A nanobody against a rubrerythrin domain

The target is a rubrerythrin diiron-binding domain-containing protein from Bacillaceae.

Target sequence: MDVLTQVELHQLEELLRSEHAAAAKFRMYADYSSDQGVKKLCEQLADRHREHFIALMRQLPKSDTRIQ

Starting nanobody, numbered sequentially rather than by an antibody scheme: QVQLQESGGGLVAAGGSLRLSCAASGNISGIRLMGWYRQAPGKERELVASILLDFYINYADSVKGRFTISRDNAKNTVYLAMASLKPEDTAVYYCAAGNAGGVTDLDDLAGEYDYWGQGTQVTVSS

All structures here are computer models, and every effect on binding is predicted from their interfaces rather than measured.

The first mutant, A100D, has lower predicted affinity than the starting nanobody, which serves as the reference until a mutant surpasses it. Ala100, in the binder's CDR3, only grazes the target's Met57. A carboxylate may be poorly accommodated beside that nonpolar side chain, but the mutant cannot be placed reliably on the target, so its contacts are unknown.

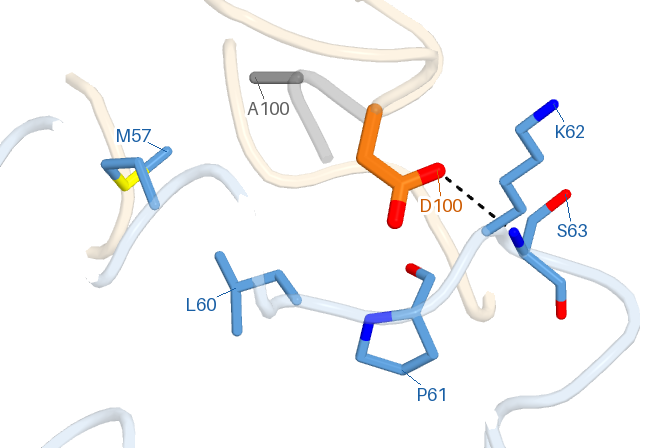
A100D near the target's Met57, Leu60 and Pro61, with the old side chain gray, the new one orange and target residues blue. These views use one predicted model apiece and draw its polar contacts as dashes; a bond that most other predictions lack is treated as absent in the text.

R32W/L52W/F55Q/A100W is predicted to impair binding severely. In the reference, Arg32 of CDR1 lies against the target's Leu60, while in CDR2 Leu52 meets the target's Met57 and Phe55 nestles among its Leu16, Arg17, His20 and Phe53. Glutamine gives up that aromatic surface, and the tryptophans add bulk. With no dependable model of the complex, no single mutation can be blamed.

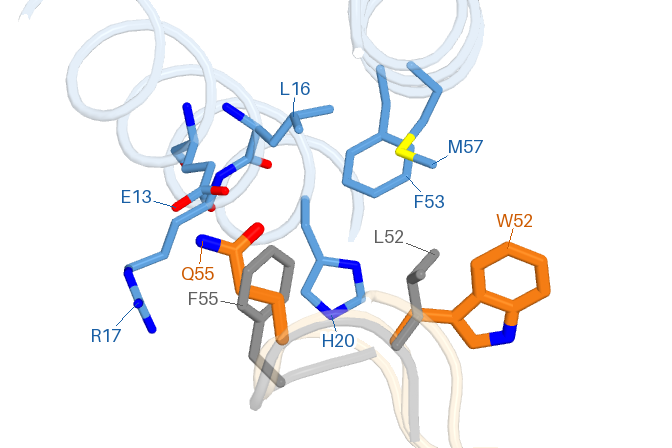
F55Q and L52W, overlaid on the earlier pose, with the target's Leu16, His20, Phe53 and Met57.

F55R/V103A also brings a large predicted loss, and its placement is uncertain. Arginine at binder position 55 would put a positive charge near the target's Arg17, while alanine shortens the CDR3 side chain that rests on the target's Met57. Either could plausibly weaken the interface.

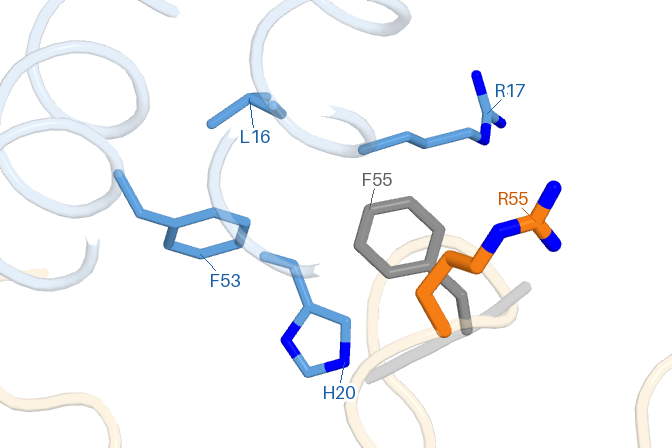
F55R with the target's Leu16, Arg17, His20 and Phe53.

G30L/F55L/Y56L/L106F is less likely to bind, by the model, and finds no well-defined position. The reference uses Tyr56 to contact the target's His20 and Phe53 and to hydrogen-bond with its Arg50. Leucines at 55 and 56 remain hydrophobic but lack the rings and the hydroxyl, so hydrophobicity alone may not suffice. The added bulk at binder position 30, near the target's Asp64, and at 106, against its Phe53 and Ile54, could also contribute.

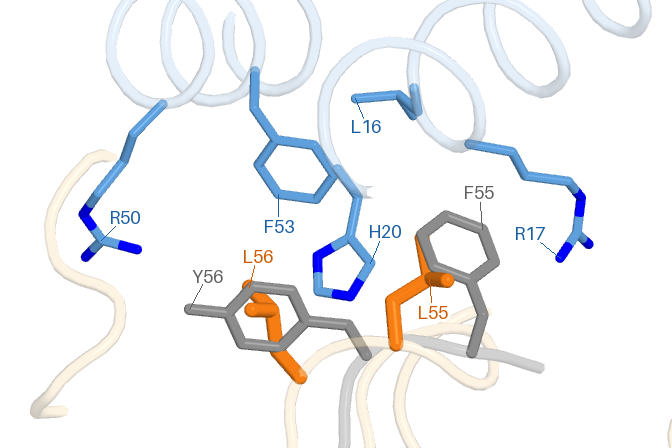
F55L and Y56L with the target's Leu16, His20, Arg50 and Phe53.

For F55E/Y56E/G101L/D107E, predicted affinity is lower. Glutamates might seem suited to the target's Arg17 and Arg50, but they replace rings that cover its Leu16 and Phe53. The mutant also enlarges Gly101, close to target residues 60 to 62, and lengthens Asp107, a salt-bridge partner of the target's Arg50. The resulting complex is too uncertain to separate these effects.

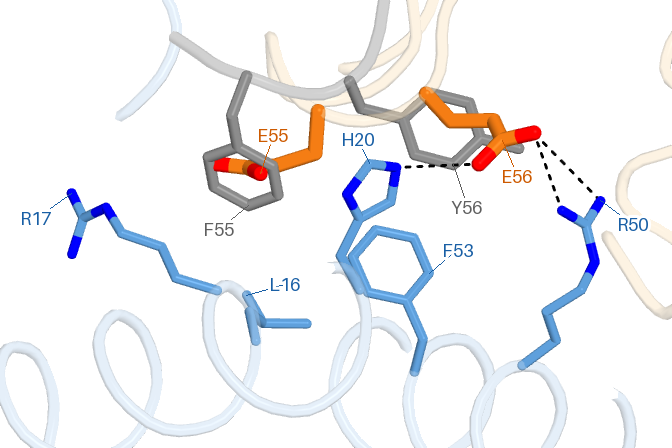
F55E and Y56E with the target's Arg17, His20, Arg50 and Phe53.

R32W/L106P gives a large predicted gain and becomes the reference. Trp32 keeps the arginine's contact with the target's Leu60 and its hydrogen bond to the Pro61 backbone, and adds close contact with Leu9 and Pro61. An indole suits such a site because it combines a broad nonpolar face with a hydrogen-bond donor. Pro106 retains the leucine's contacts with the target's Phe53 and Ile54, reaches Arg50, and may stiffen CDR3.

Elsewhere, the binder's Asp105 gains a salt bridge to the target's Arg50 and Asn99 a hydrogen bond to the Pro61 backbone, while Ser29 loses its bond to the target's Asp64. The gain belongs to the two mutations jointly.

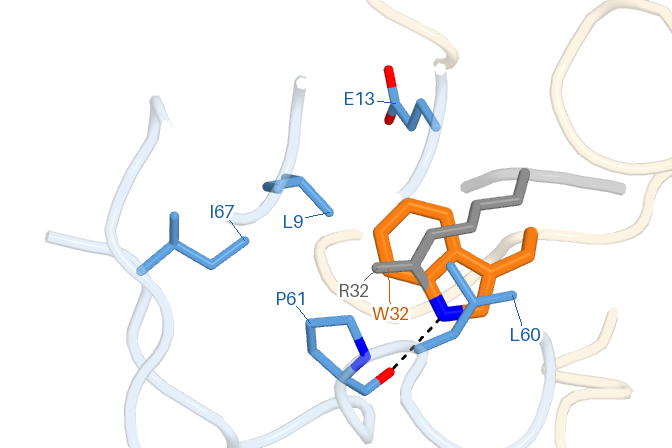
R32W with the target's Leu9, Leu60 and Pro61.

Y56L/D105S is predicted to impair binding greatly. Leu56 still touches the target's His20 and Phe53 but cannot hydrogen-bond to Arg50, and Ser105 offers that arginine a neutral hydrogen bond in place of a salt bridge. Both mutations thus withdraw support from one target residue, which probably matters. The binder's Leu53 also loses contact with the target's Leu16, and Asn99 its bond to Pro61.

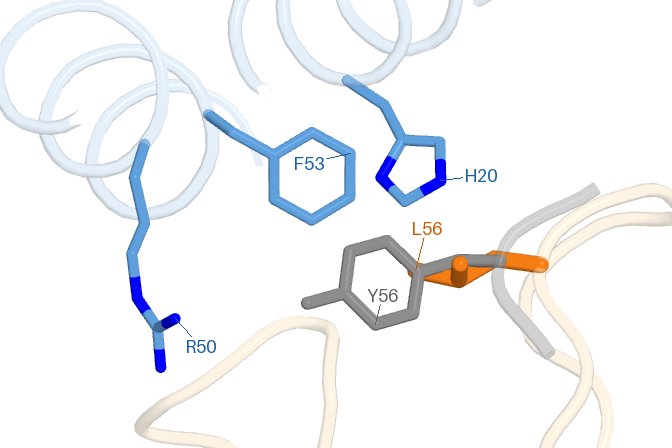
Y56L with the target's His20, Arg50 and Phe53.

D107E alone lowers predicted affinity. Glutamate forms a salt bridge with the target's Arg50 just as aspartate does, so the contacts do not explain the loss. The longer, more flexible side chain may simply fit less well.

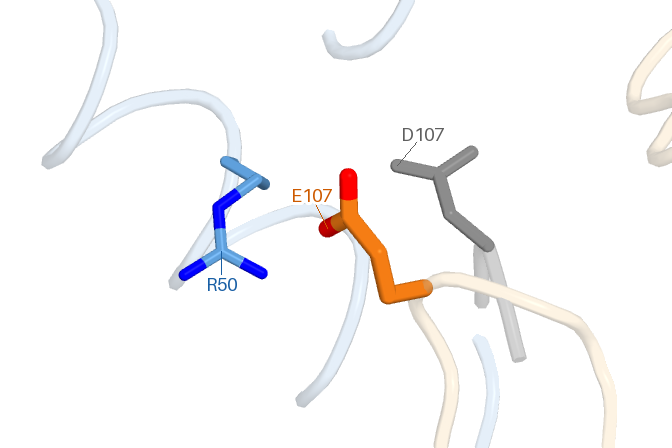
D107E with the target's Arg50.

With G30S/W32R/P106L/Y113M, the nanobody is much less likely to bind, by the model. Returning to Arg32 surrenders the close contact with the target's Leu9 and Pro61. Leu106 touches the same residues as proline, but the Asn99 bond to the target's Pro61 and the Asp105 bridge to its Arg50 disappear. Ser30 only brushes the target's Asp64, and binder position 113 makes no lasting contact. The result supports the value of Trp32 and Pro106 as a pair.

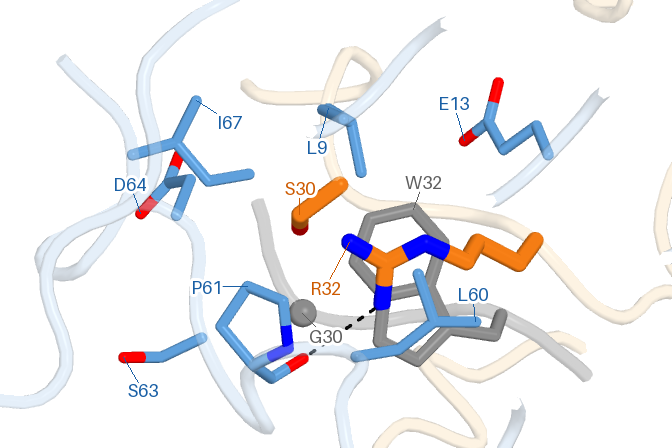
W32R and G30S with the target's Leu9, Leu60, Pro61 and Asp64.

A large predicted loss follows G30S/W32R/N99R/V103I as well. Here Arg32 forms a salt bridge with the target's Glu13 but again misses Leu9. Arg99 forfeits the asparagine's bond to the target's Pro61 backbone and sits loosely by Lys62, a like charge. Ile103 keeps the contact with the target's Met57, Ser30 makes no steady contact, and Pro106 no longer meets Arg50. The new salt bridge evidently does not offset the combined losses.

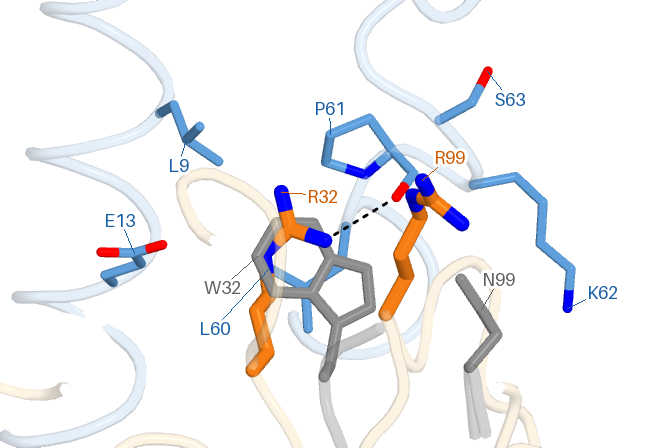
W32R and N99R with the target's Leu9, Glu13, Pro61 and Lys62.

Predicted affinity is far lower for F55N/P106S, which has no reliable bound arrangement. Small polar side chains replace the binder's rings on either side of the target's Phe53. They probably leave this nonpolar surface, including Leu16 and Ile54, poorly covered.

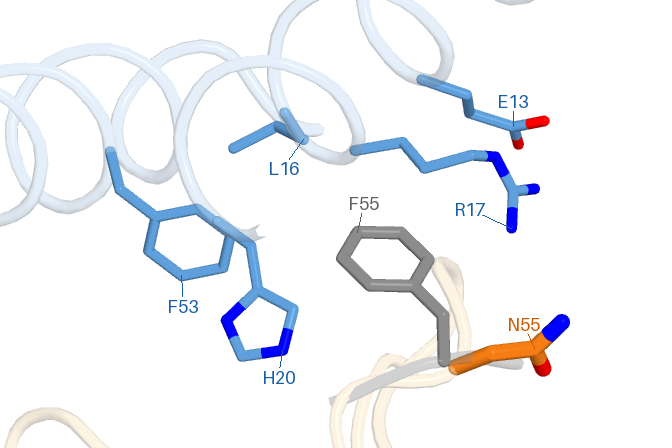
F55N, overlaid on the earlier pose, with the target's Leu16, Arg17, His20 and Phe53.

W32M/T104M is predicted to impair binding. Met32 preserves the contacts with the target's Leu9, Leu60 and Pro61 but cannot donate the hydrogen bond to the Pro61 backbone. Met104, like the threonine before it, remains marginal. CDR3 adjusts, with Asn99 bonding to the target's Ser63 backbone instead of Pro61, Gly101 bonding to Pro61, and Pro106 reaching Met57. The loss suggests that position 32 benefits from a donor as well as a nonpolar surface.

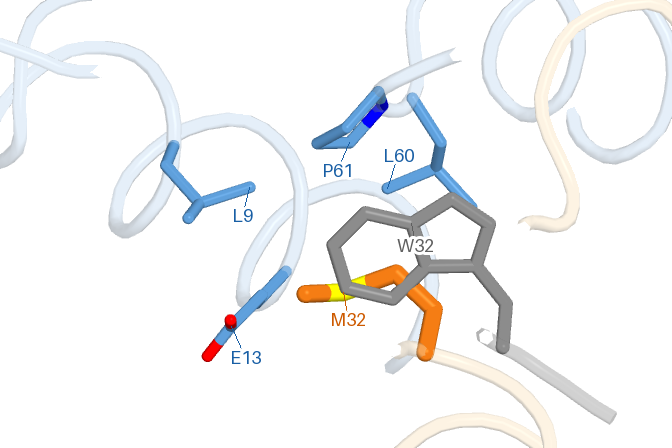
W32M with the target's Leu9, Leu60 and Pro61.

S29K is predicted to improve binding and is carried into the reference. Ser29 of CDR1 only skims the target's Lys62 and Ser63, whereas the lysine lies against Asp64, as the binder's Asn27 now does too. No salt bridge appears, so the benefit probably comes from closer contact and a generally favorable charge near the aspartate.

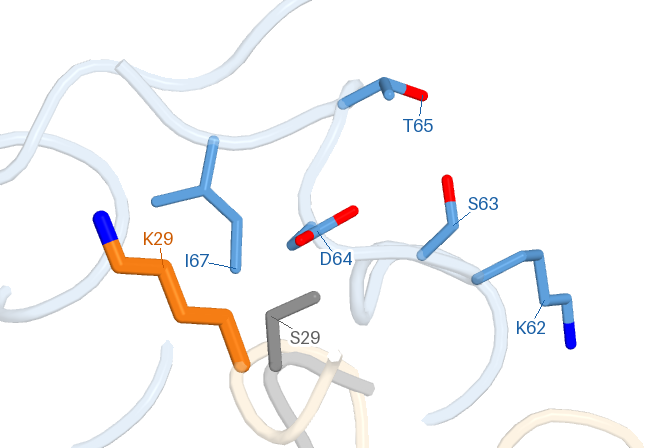
S29K with the target's Lys62, Ser63 and Asp64.

N99G/G101D produces a large predicted loss. Gly99 gives up the asparagine's bond to the target's Pro61 and its contact with Lys62. Asp101 loses the backbone-to-backbone hydrogen bond that glycine makes with the target's Arg58, and hardly engages Lys62. Although the binder's Ala100 now meets the target's Leu60, the CDR1 contacts with Asp64 and the Asp105 salt bridge vanish, suggesting a disturbance well beyond the mutated sites.

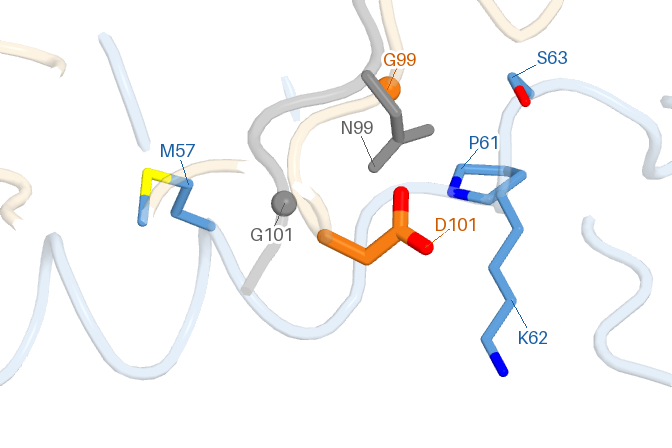
G101D and N99G with the target's Met57, Pro61 and Lys62.

G30E/G101E is far less likely to bind, by the model. Glu30 touches the target's Ser63 and Glu101 forms a salt bridge with Lys62, but the backbone bond to Arg58 is again missing. Asn27 and Lys29 leave the target's Asp64, perhaps because Glu30 repels it, and Trp32 loses a contact with the target's Ile67. Glycine at 101 may permit a close backbone approach that larger residues prevent.

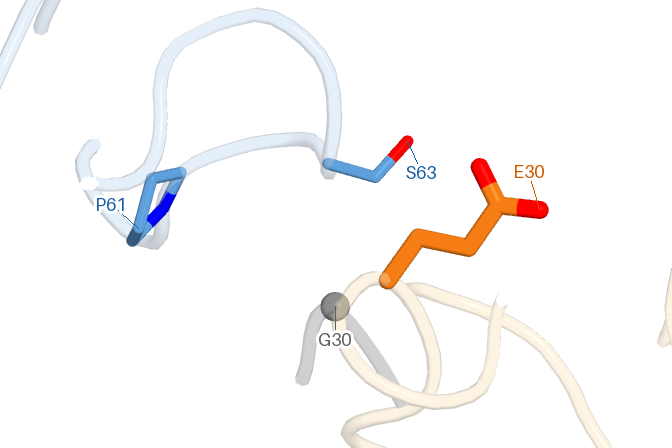
G30E with the target's Pro61 and Ser63.

D108N leaves predicted affinity essentially unchanged and is not adopted. Neither side chain at this CDR3 position makes a lasting contact with the target. The binder's Val103 loses its contact with the target's Met57, apparently at little cost.

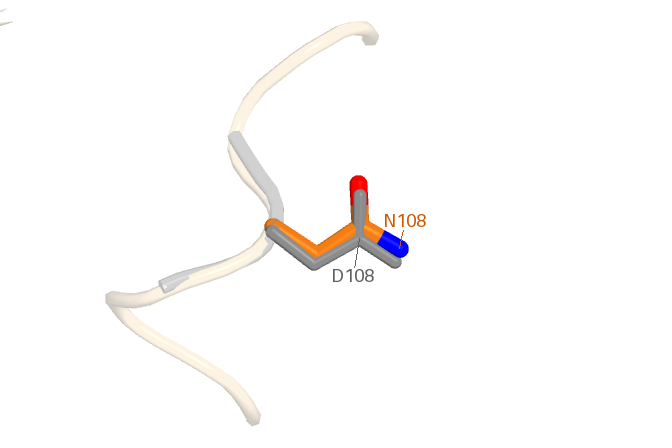
D108N, with no target residue close enough to be drawn.

For G30S/D108N/Y113F/D114E, predicted affinity is higher, and all four mutations enter the reference. Where Gly30 only skirts the target's loop, Ser30 rests against Ser63 and hydrogen-bonds with both the side chain and backbone of Asp64. The backbones of the binder's Ile28 and Lys29 also bond to Asp64, although Asn27 loses contact.

The three CDR3 mutations make no steady target contact, so Ser30 is the likeliest source of the gain, though it is not tested alone. It forms no such network in the earlier mutants with Arg32 and Ser29, and may therefore depend on its neighbors.

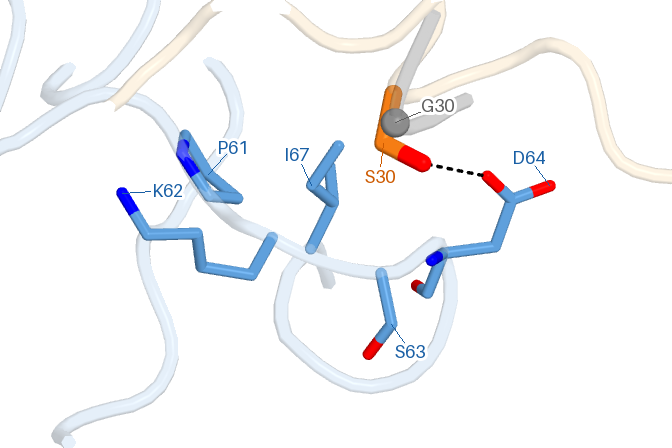
G30S with the target's Pro61, Ser63 and Asp64.

D105G causes a large predicted loss on its own. The salt bridge to the target's Arg50 is removed, leaving a glycine in faint contact with Met57, and the nanobody shifts. Ser30 now reaches the target's Ile67 and Trp32 its Leu12 and Glu13, but Ile28 and Lys29 release Asp64. Asp105 thus appears to help position the whole binder, although glycine's flexibility may add to the effect.

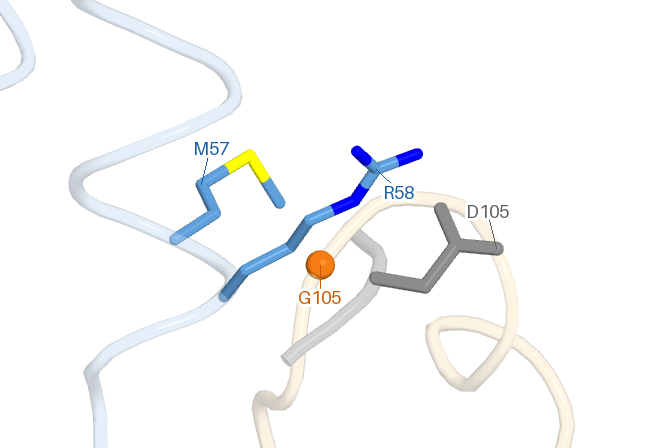
D105G, with the old binder overlaid on the new pose, near the target's Met57 and Arg58.

F55L/T104G/P106T/D107S is predicted to impair binding severely, and no trustworthy complex emerges. It removes the Phe55 and Pro106 rings flanking the target's Phe53, the Asp107 charge facing its Arg50, and the peripheral Thr104 side chain. The individual costs cannot be separated.

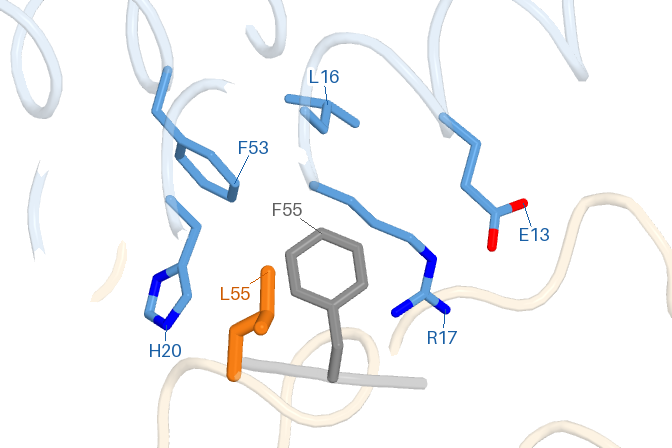
F55L with the target's Leu16, Arg17, His20 and Phe53.

The best design overall is the last reference, S29K/G30S/R32W/L106P/D108N/Y113F/D114E. Its predicted affinity is far higher than that of the starting nanobody, and its interface is modelled with confidence.

Final sequence: QVQLQESGGGLVAAGGSLRLSCAASGNIKSIWLMGWYRQAPGKERELVASILLDFYINYADSVKGRFTISRDNAKNTVYLAMASLKPEDTAVYYCAAGNAGGVTDPDNLAGEFEYWGQGTQVTVSS

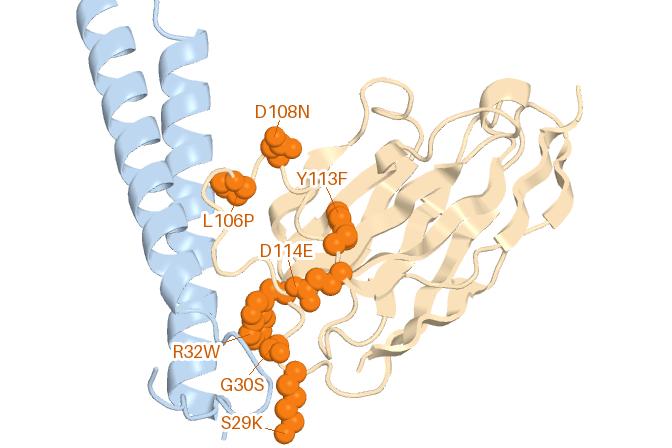
The final complex, with the target pale blue, the binder pale orange and side chains that differ from the start as orange spheres.

On the target's helices, the predictions favor aromatic cover for Leu16, His20 and Phe53, supplied by the binder's Phe55 and Tyr56, with Pro106 against Phe53 and Ile54. Every mutant lacking Phe55 fares worse, though each carries other mutations too. Acidic partners border this patch: Asp54 for the target's Arg17, and Asp105 and Asp107 for its Arg50, which also bonds to Tyr56.

Along the target's loop, the predictions favor Trp32, which covers Leu9, Leu60, Pro61 and Ile67 while donating a hydrogen bond. They also favor Lys29 and Ser30 beside the target's Asp64, Asn99 at its Pro61 backbone, and Gly101 against its Arg58 backbone. They argue against removing the CDR2 rings, neutralizing Asp105, lengthening Asp107, placing acids at binder positions 100 or 101, and trading close packing or backbone hydrogen bonds for a new salt bridge.